The starting design is an 81-residue minibinder that lays two helices, and the loop between them, against strands and loops of its target, a VOC family protein.

Target sequence: MTEVKKIPEGFQNITPMLVVKDGLKAIEYYKKVFGAIDKGTMMMPDNKSVAHATLEIGNSKIMLSDEFPEMKSLSPESVGGTPVSLYLYVENVDKTFNLAISEGATSLDPVVDQFWGDRHGAIKDPFGHIWSIATHVKDLTREEMKKAAEEAFSKIK

Starting design: GKEDKEVKRIVANYLDEYAKEFPRASLKMFLYKLGFFIVKKYPNYDLKKLAKTIFERLKKLGIEELSLKEIEEILKIVESR

Computed backbone of the complex, before any changes:
Amino acid sequence: MTEVKKIPEGFQNITPMLVVKDGLKAIEYYKKVFGAIDKGTMMMPDNKSVAHATLEIGNSKIMLSDEFPEMKSLSPESVGGTPVSLYLYVENVDKTFNLAISEGATSLDPVVDQFWGDRHGAIKDPFGHIWSIATHVKDLTREEMKKAAEEAFSKIK
Amino acid sequence: GKEDKEVKRIVANYLDEYAKEFPRASLKMFLYKLGFFIVKKYPNYDLKKLAKTIFERLKKLGIEELSLKEIEEILKIVESR
């Protein structure tokens, strides 16, 4: 007897759930900048805040909601930061990064080729969430990675 | 009265939307959000009546994960805050 699929169709085992102060603006931002597709948005009864949204970015999903302070669901803006970065692979990191900035993100790291084989930059989006945005540009063996890391760290001293 | 009609409409619309698209595992969080909304808008509304309204709508939607008592417990937490 098959009743309920334990991992719902279309989901991976991990789905980030983001809390923001303005869910509708966040949905529009992620649609514009990351090409997110709205897979379902439910509003609070006043039609002003987002009770829950599921967005699809490439082959992955994220969820988001407006703050719910009564149950301690707070955004990075309210907490004063976040310890989490979301690492997002895209086809063209220069394009996506520049669009993210033009739409209101703050640059945290400029786009450069990193020693681990990604062309990578980092942003803080307008809602306080941190994204590493990358295009994979070089496959490295374990030994090549070790050598590249040693060279990179020797420049930092 | 007039509050009852409006509360029933809000509950129905909210739970009907919930039922269309969202996994049932999240039900308690959606009920907390609904409960806090109703209490903020109608501070003296009878919470046992609200629990029954929620329970009956969920039953009509085929969503039977929570008993009336469990819904009452959720609203008691809502009331305490």

From the binder's first helix, Ile10, Tyr14, Glu17 and Tyr18 together cover target Met42 and Pro45. Binder Phe22 in the loop and Phe30 in the second helix both meet target Met42 and His52. Further along, binder Lys33 hydrogen-bonds to the backbone of target Ala51, its aromatic neighbours rest on the target loops around Met44 and Phe68, and binder Lys40 forms a salt bridge with target Glu70.

All structures and outcomes here come from computational prediction, not from an assay. The starting sequence serves as the first working design, which a variant replaces only by ranking above it.

## Round 1: Ile10Leu + Phe36His

The Ile10Leu + Phe36His mutant is classed as reducing predicted affinity. Leucine keeps the contact with target Pro45, but the more polar histidine misses target Met71, which Phe36 reached. The binder's salt bridge to target Glu70 also goes. This suggests trouble on the second helix, though neither mutation is tested alone.

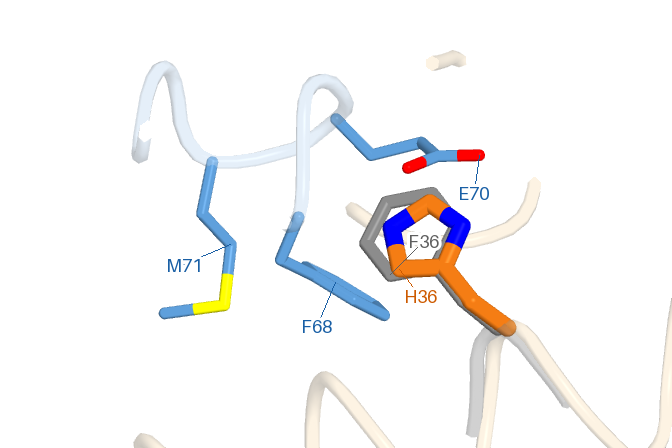
Phe36His beside target Phe68, Glu70 and Met71, with the old side chain gray, the new one orange and target residues blue. Here and below, any dashes link polar atoms that lie close in one sampled model; the text goes by what most predictions agree on, which may be fewer bonds.

## Round 2: Ile10Arg + Phe30Gln

In the Ile10Arg + Phe30Gln variant, predicted recognition of the target is poorer than in the working design. Both new side chains are polar and only graze their target partners: Pro45 for Arg10, and Met42, Ala51 and His52 for Gln30. Binder Phe22 also leaves target Met42 and His52, so the cost may be nonpolar contact lost at several places.

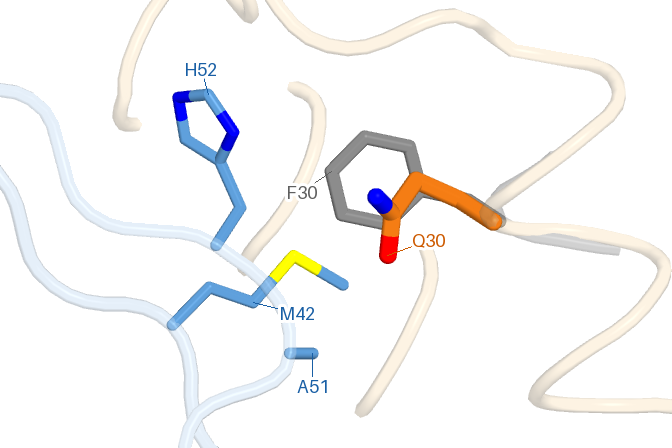
Phe30Gln with target Met42, Ala51 and His52.

## Round 3: Tyr32Met + Lys33Phe

The Tyr32Met + Lys33Phe variant is predicted to engage the target far less strongly than the working design. Met32 keeps target Met71 but gives up Phe68. Phe33 lies against target Met44, Ala51, Phe68 and Met71, yet its ring cannot donate lysine's hydrogen bond to the Ala51 backbone. Added nonpolar contact apparently does not repay these losses.

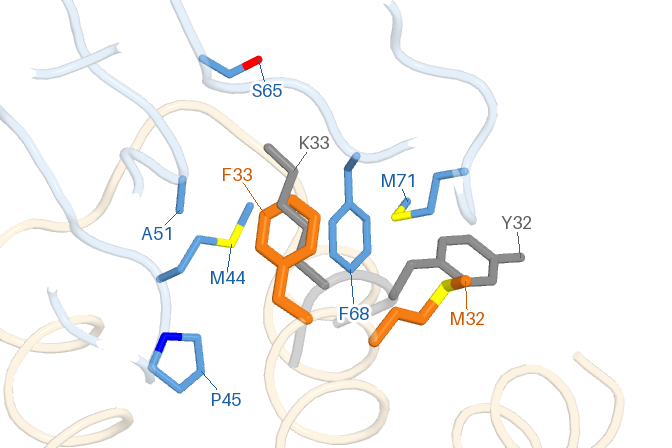
Tyr32Met + Lys33Phe among target Met44, Ala51, Phe68 and Met71.

## Round 4: Glu17Met + Glu21Asp

Once Glu17Met + Glu21Asp is introduced, the modelled interaction weakens. Glu17 rested against target Met42, whereas Met17 finds no lasting partner. In the loop, Asp21 trades a glancing contact with target Lys39 for one with Met42. Binder Tyr14 shifts from target Met42 to Met44, and thinner cover of Met42 may outweigh a new hydrogen bond from binder Tyr18 to the target backbone.

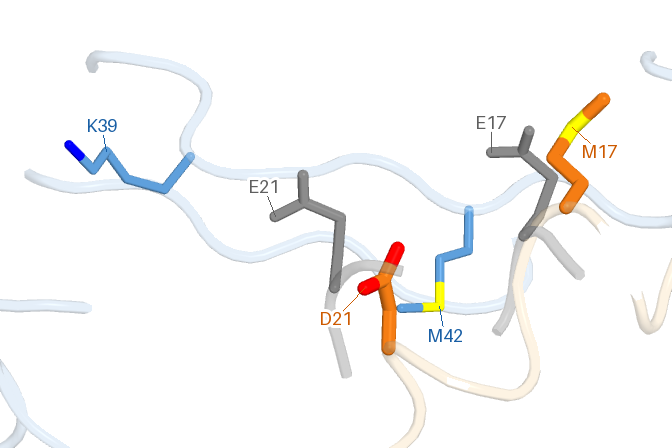
Glu17Met + Glu21Asp near target Lys39 and Met42.

## Round 5: Phe36Asp + Lys40Leu

With Phe36Asp + Lys40Leu, predicted affinity is greatly diminished versus the working design. Asp36 loses target Met71 and puts a negative charge beside target Glu70, while Leu40 removes the positive charge that paired with that glutamate. Exchanging attraction for repulsion probably explains much of the drop.

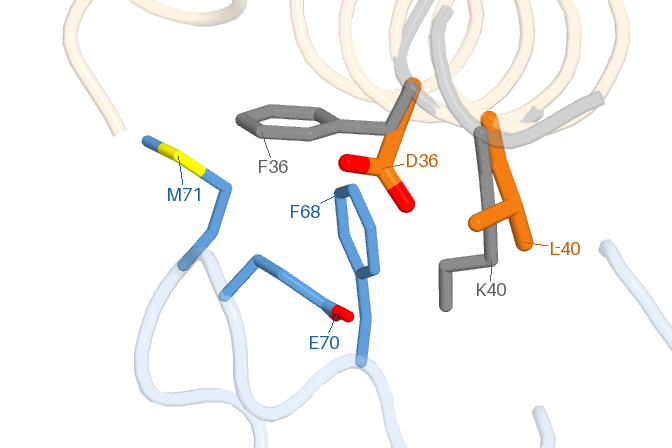
Phe36Asp + Lys40Leu with target Phe68, Glu70 and Met71.

## Round 6: Phe36Met + Phe37Tyr

What Phe36Met + Phe37Tyr does is reduce predicted binding. Met36, although nonpolar, does not hold target Met71. Phe37 spanned target Met44, Pro45 and Asp46, but Tyr37 keeps only Pro45. Binder Met29 and Tyr32 also come away from target Phe68, suggesting a looser fit along the second helix.

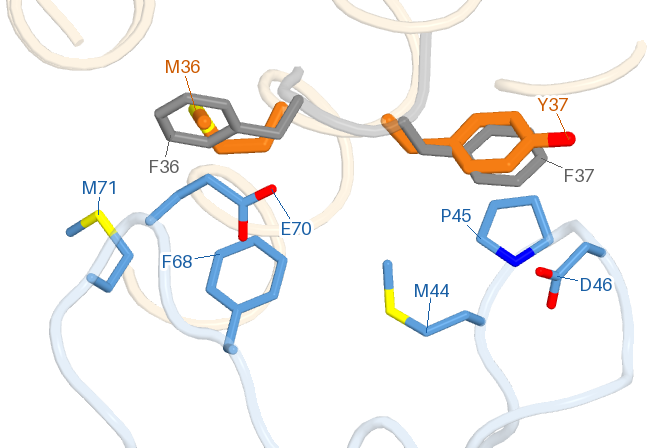
Phe36Met + Phe37Tyr with target Met44, Pro45, Asp46, Phe68, Glu70 and Met71.

## Round 7: Phe36Leu + Phe37Tyr

The prediction classes Phe36Leu + Phe37Tyr as affinity-reducing. Leu36 retains only target Glu70, Tyr37 lacks target Met44, and the binder's Lys40 salt bridge disappears. Target Phe68 again loses binder Met29 and Tyr32. Position 36 seems to need phenylalanine's broad, flat shape as well as its hydrophobicity.

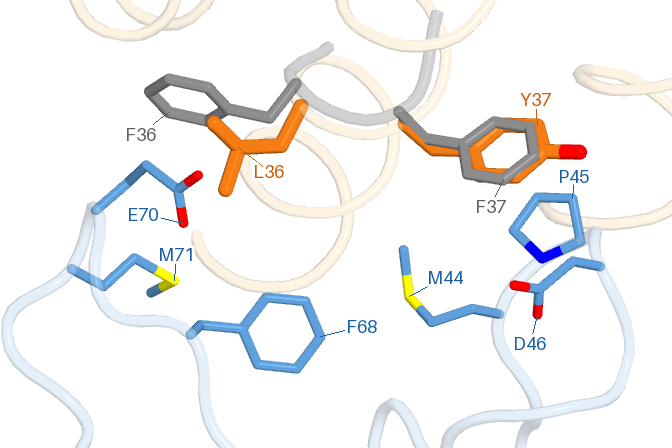
Phe36Leu + Phe37Tyr with target Met44, Pro45, Asp46, Phe68, Glu70 and Met71.

## Round 8: Lys33Val + Phe36Tyr

In the Lys33Val + Phe36Tyr variant, computed recognition is far poorer than in the working design. The binder adopts a different pose, with Val33 on target Met42 and Tyr36 on target Pro45. Valine has neither lysine's reach nor its amino group, so losing the bond to target Ala51 may help unseat the binder, though the added hydroxyl at 36 could contribute.

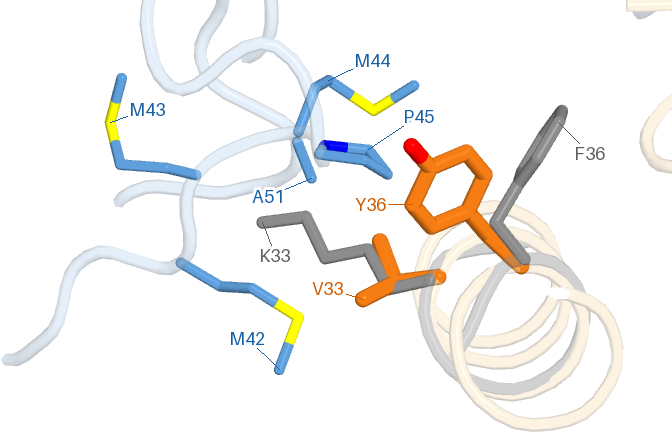
Lys33Val + Phe36Tyr, with the old binder laid onto the new pose, near target Met42, Met44, Pro45 and Ala51.

## Round 9: Glu21Met + Ala25Pro

Once Glu21Met + Ala25Pro is introduced, the predicted interaction strengthens. Glu21 only brushed target Lys39, and Ala25 had no stable partner. Now Met21 lies against target Met42 and His52, and Pro25 also meets His52. Between them, binder Phe22 moves over to target Pro8, and binder Pro23 reaches target Phe11.

Methionine offers flexible nonpolar surface, while proline restricts the backbone and may steady the loop. Either could drive the gain, and both are carried into the working design.

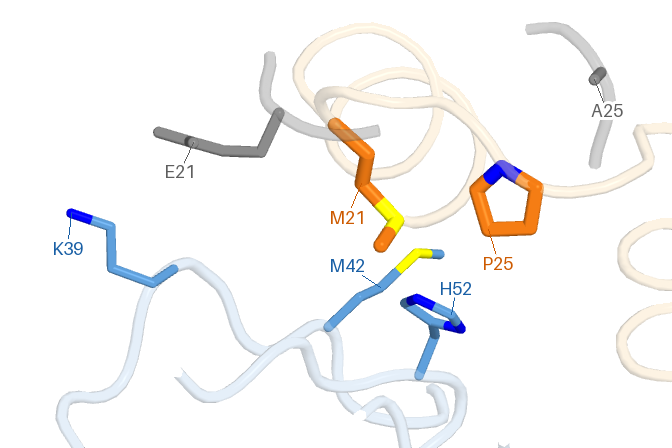
Glu21Met + Ala25Pro with target Lys39, Met42 and His52.

## Round 10: Ile10Glu + Lys33Arg

For Ile10Glu + Lys33Arg, predicted affinity is diminished versus the new working design. Arg33 keeps the positive charge but hydrogen-bonds to target Ser65 and the Asp66 backbone instead of Ala51. Glu10 still meets target Pro45, bringing a charge to a nonpolar ring. Either the redirected bonding or that mismatch could be responsible.

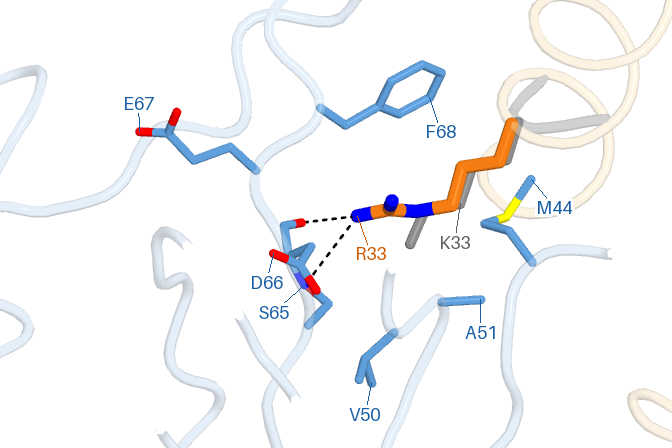
Lys33Arg among target Met44, Ala51, Ser65, Asp66 and Phe68.

## Round 11: Phe22Glu + Phe30Ser

The Phe22Glu + Phe30Ser variant is predicted to engage the target more strongly than the working design. Phe22 touched target Pro8, and Phe30 touched target Met42, Ala51 and His52, yet neither replacement makes a lasting contact. Binder Met21 leaves target His52 and gains Gly40. The contacts do not readily explain the gain, although removing two bulky rings might let the loop settle. Both mutations join the working design.

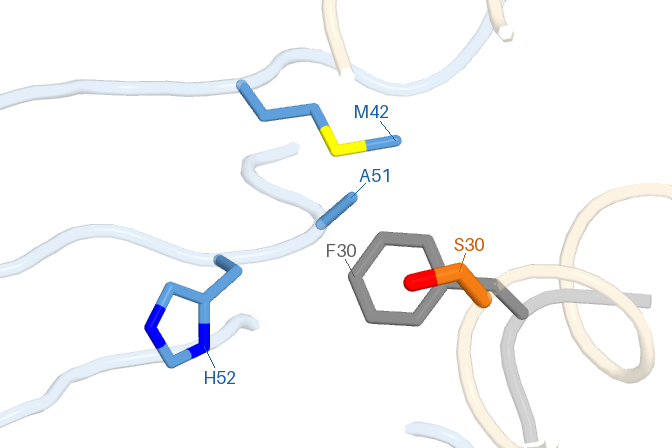
Phe30Ser with target Met42, Ala51 and His52.

## Round 12: Tyr14Val + Arg81Tyr

The effect of Tyr14Val + Arg81Tyr is to reduce predicted binding sharply. Tyr14 bridged target Met42 and Pro45, while the shorter valine reaches only Pro45. At the binder's C-terminus, Tyr81 skims target Glu70 and Met71, replacing an arginine that by now has no firm contact. The lost bridge is the likelier cause.

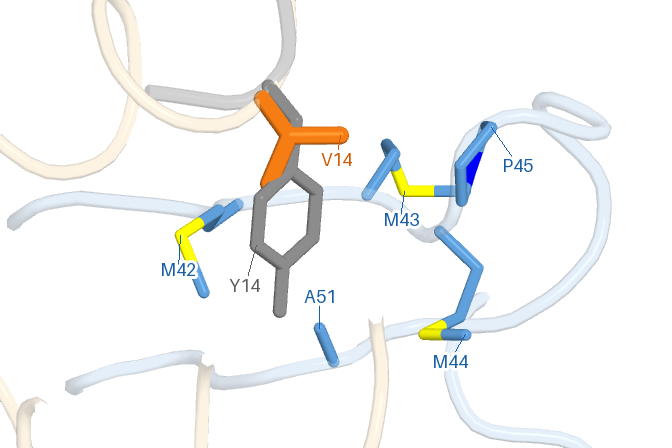
Tyr14Val near target Met42, Met44 and Pro45.

## Round 13: Ser30Ala + Phe37Tyr

Ser30Ala + Phe37Tyr is classed as roughly neutral for predicted affinity. Position 30 stays clear of the target. Tyr37 keeps target Pro45 and Asp46 but loses Met44, while binder Arg81 regains a hydrogen bond to the target's Glu70 backbone. Tyrosine's tolerance here hints that position 36 was the main problem in rounds 6 and 7. The working design is unchanged.

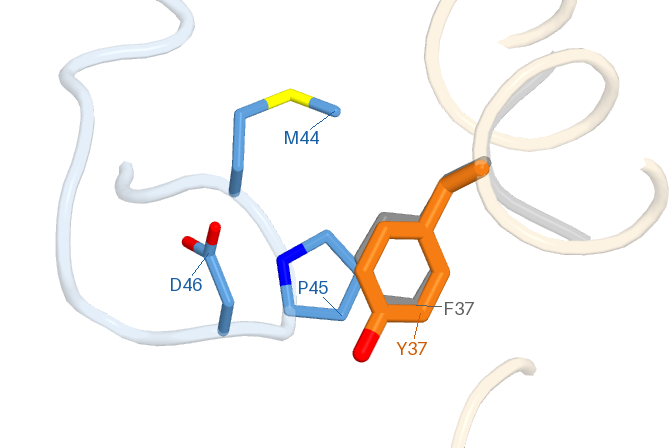
Phe37Tyr with target Met44, Pro45 and Asp46.

## Round 14: Tyr14Ser + Pro25Ala

In the Tyr14Ser + Pro25Ala variant, predicted recognition is far poorer than in the working design. Little Ser14 hardly reaches target Met42 and Pro45, whereas Ala25 still meets target His52. The second helix loses contacts with target Phe68 and Met71, and new ones from binder Glu17 and Met21 do not make up the difference. As in round 12, a small residue at 14 looks costly.

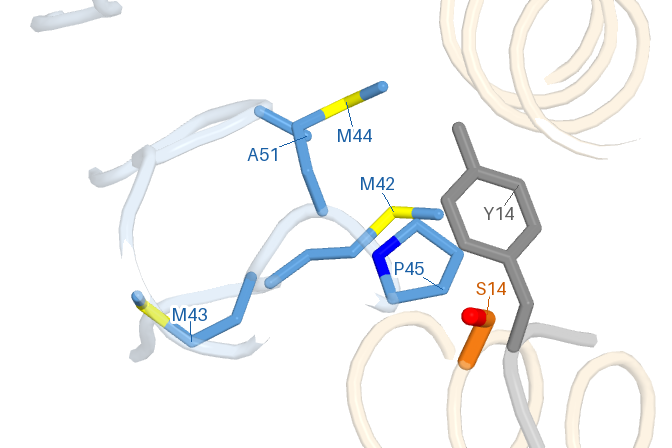
Tyr14Ser near target Met42, Met43 and Pro45.

## Round 15: Met21Gln + Phe37Tyr

The Met21Gln + Phe37Tyr variant is expected to engage the target about as strongly as the working design. Gln21 gives up target Gly40 and Thr41 but stays against Met42, perhaps because glutamine resembles methionine in length. Tyr37 again lacks target Met44, while binder Pro23 and Arg81 gain contacts. Neither mutation is kept.

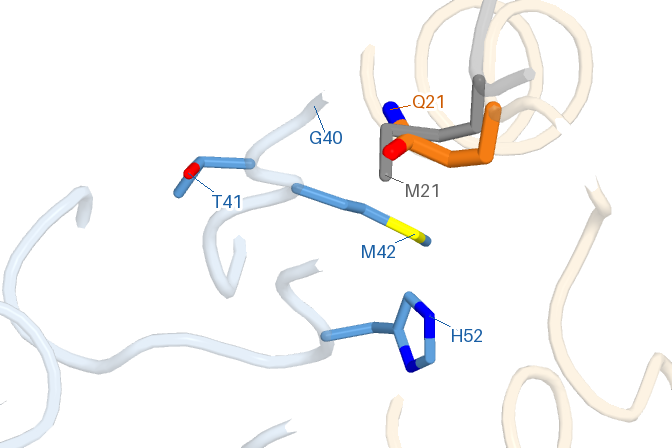
Met21Gln with target Gly40, Thr41, Met42 and His52.

## Round 16: Tyr14Leu + Glu17Arg

Once Tyr14Leu + Glu17Arg is introduced, the modelled interaction persists essentially unaltered. Leu14 holds target Pro45 but not Met42. One helical turn away, Arg17 lies along target Met42, which Glu17 only grazed, and hydrogen-bonds to the target's Thr41 backbone. Arginine may be compensating, or leucine may simply be bulky enough. The working design stays as it is.

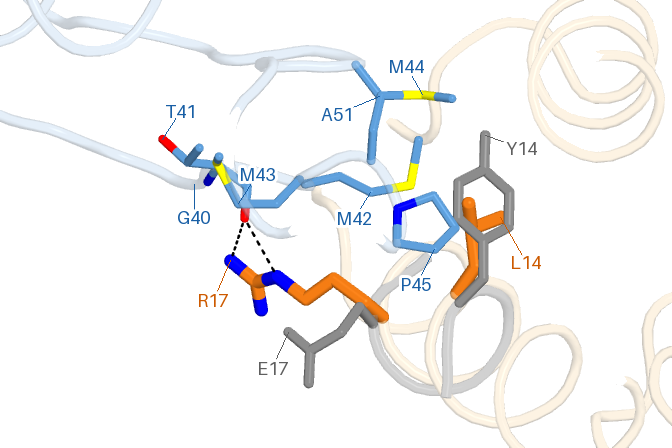
Tyr14Leu + Glu17Arg with target Thr41, Met42 and Pro45.

## Round 17: Ile10Leu + Met21Asn

With Ile10Leu + Met21Asn, predicted affinity falls below that of the working design. Leu10 preserves the contact with target Pro45. Asn21, shorter than methionine or glutamine, only skirts the target strand where Met21 covered Gly40 through Met42. Insufficient reach is a plausible cause, but Ile10Leu also appeared in round 1 and cannot be cleared.

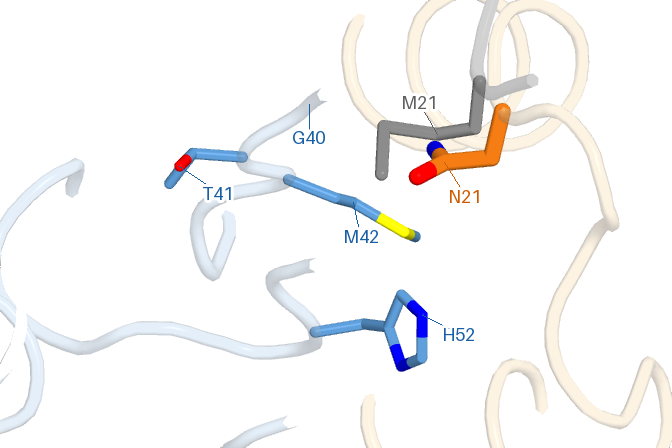
Met21Asn with target Gly40, Thr41, Met42 and His52.

## Round 18: Glu17Leu + Phe37Lys

What Glu17Leu + Phe37Lys does is lower predicted binding. Leu17, like the glutamate before it, makes only faint contact. Lys37 stays against target Met44 and Pro45 and forms a salt bridge with Asp46, but binder Lys40 loses its own with target Glu70. A new charge pair need not be a net gain, and a slender lysine may cover this loop less well than a ring.

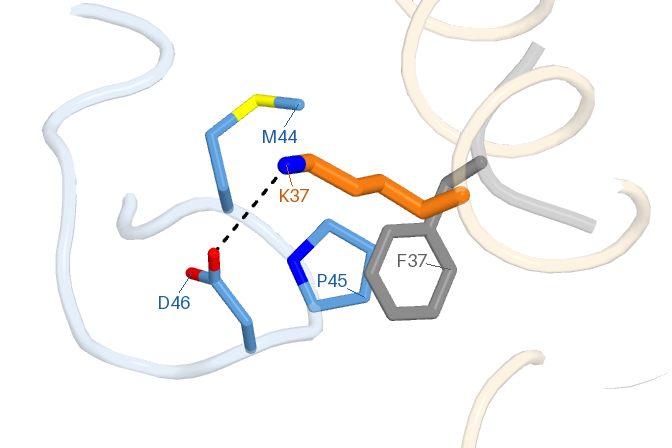
Phe37Lys with target Met44, Pro45 and Asp46.

## Round 19: Met21Lys + Pro25Ala

The Met21Lys + Pro25Ala mutant is predicted to be affinity-reducing. Lys21 hydrogen-bonds to the target's Thr41 backbone but gives up methionine's close fit along that strand. Ala25 keeps target His52, while binder Pro23 moves from target Phe11 to His52. Lost nonpolar contact and a more flexible loop may both contribute.

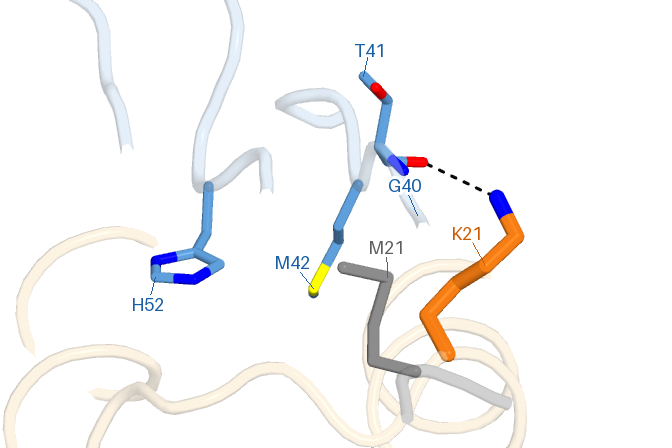
Met21Lys with target Gly40, Thr41, Met42 and His52.

## What this target wants from a binder

The best design overall is the working design from round 11, carrying Glu21Met + Phe22Glu + Ala25Pro + Phe30Ser. It ranks far above the start, and its interface is predicted with confidence.

Final design: GKEDKEVKRIVANYLDEYAKMEPRPSLKMSLYKLGFFIVKKYPNYDLKKLAKTIFERLKKLGIEELSLKEIEEILKIVESR

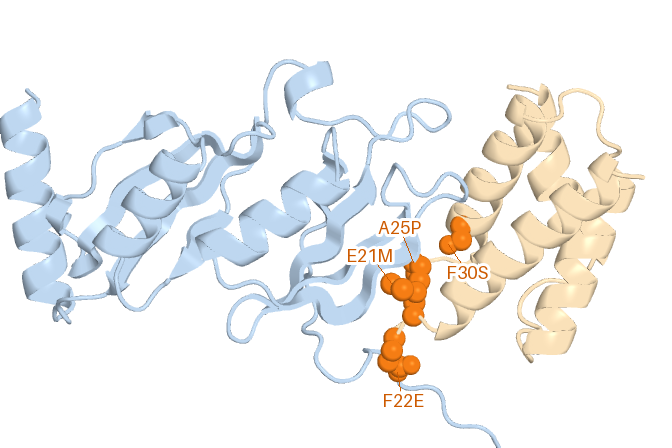
The whole final complex, with the target pale blue, the binder pale orange and side chains that differ from the start as orange spheres.

The predictions favor broad, mostly nonpolar cover of the target from Gly40 to Pro45. On the binder's first helix, that means Ile10, Tyr18 and a large residue at 14, either tyrosine or leucine accompanied by Arg17. In the loop, they favor a long, uncharged side chain at 21 against target Met42, with Pro23 and Pro25 meeting target Phe11 and His52 respectively. With that loop in place, binder positions 22 and 30 need no aromatic ring, and 30 can be small.

On the second helix, they favor Lys33 bonded to the target's Ala51 backbone, and Met29, Tyr32 and Phe36 around target Phe68 and Met71. Position 37 suits an aromatic ring over target Pro45, and Lys40 supplies a positive partner for target Glu70.

They disfavor small residues at binder position 14, short or charged ones at 21, every tested replacement of Ile10, Lys33 or Phe36, and negative charge beside target Glu70. Because the mutations all come in pairs, these preferences for single positions remain inferences.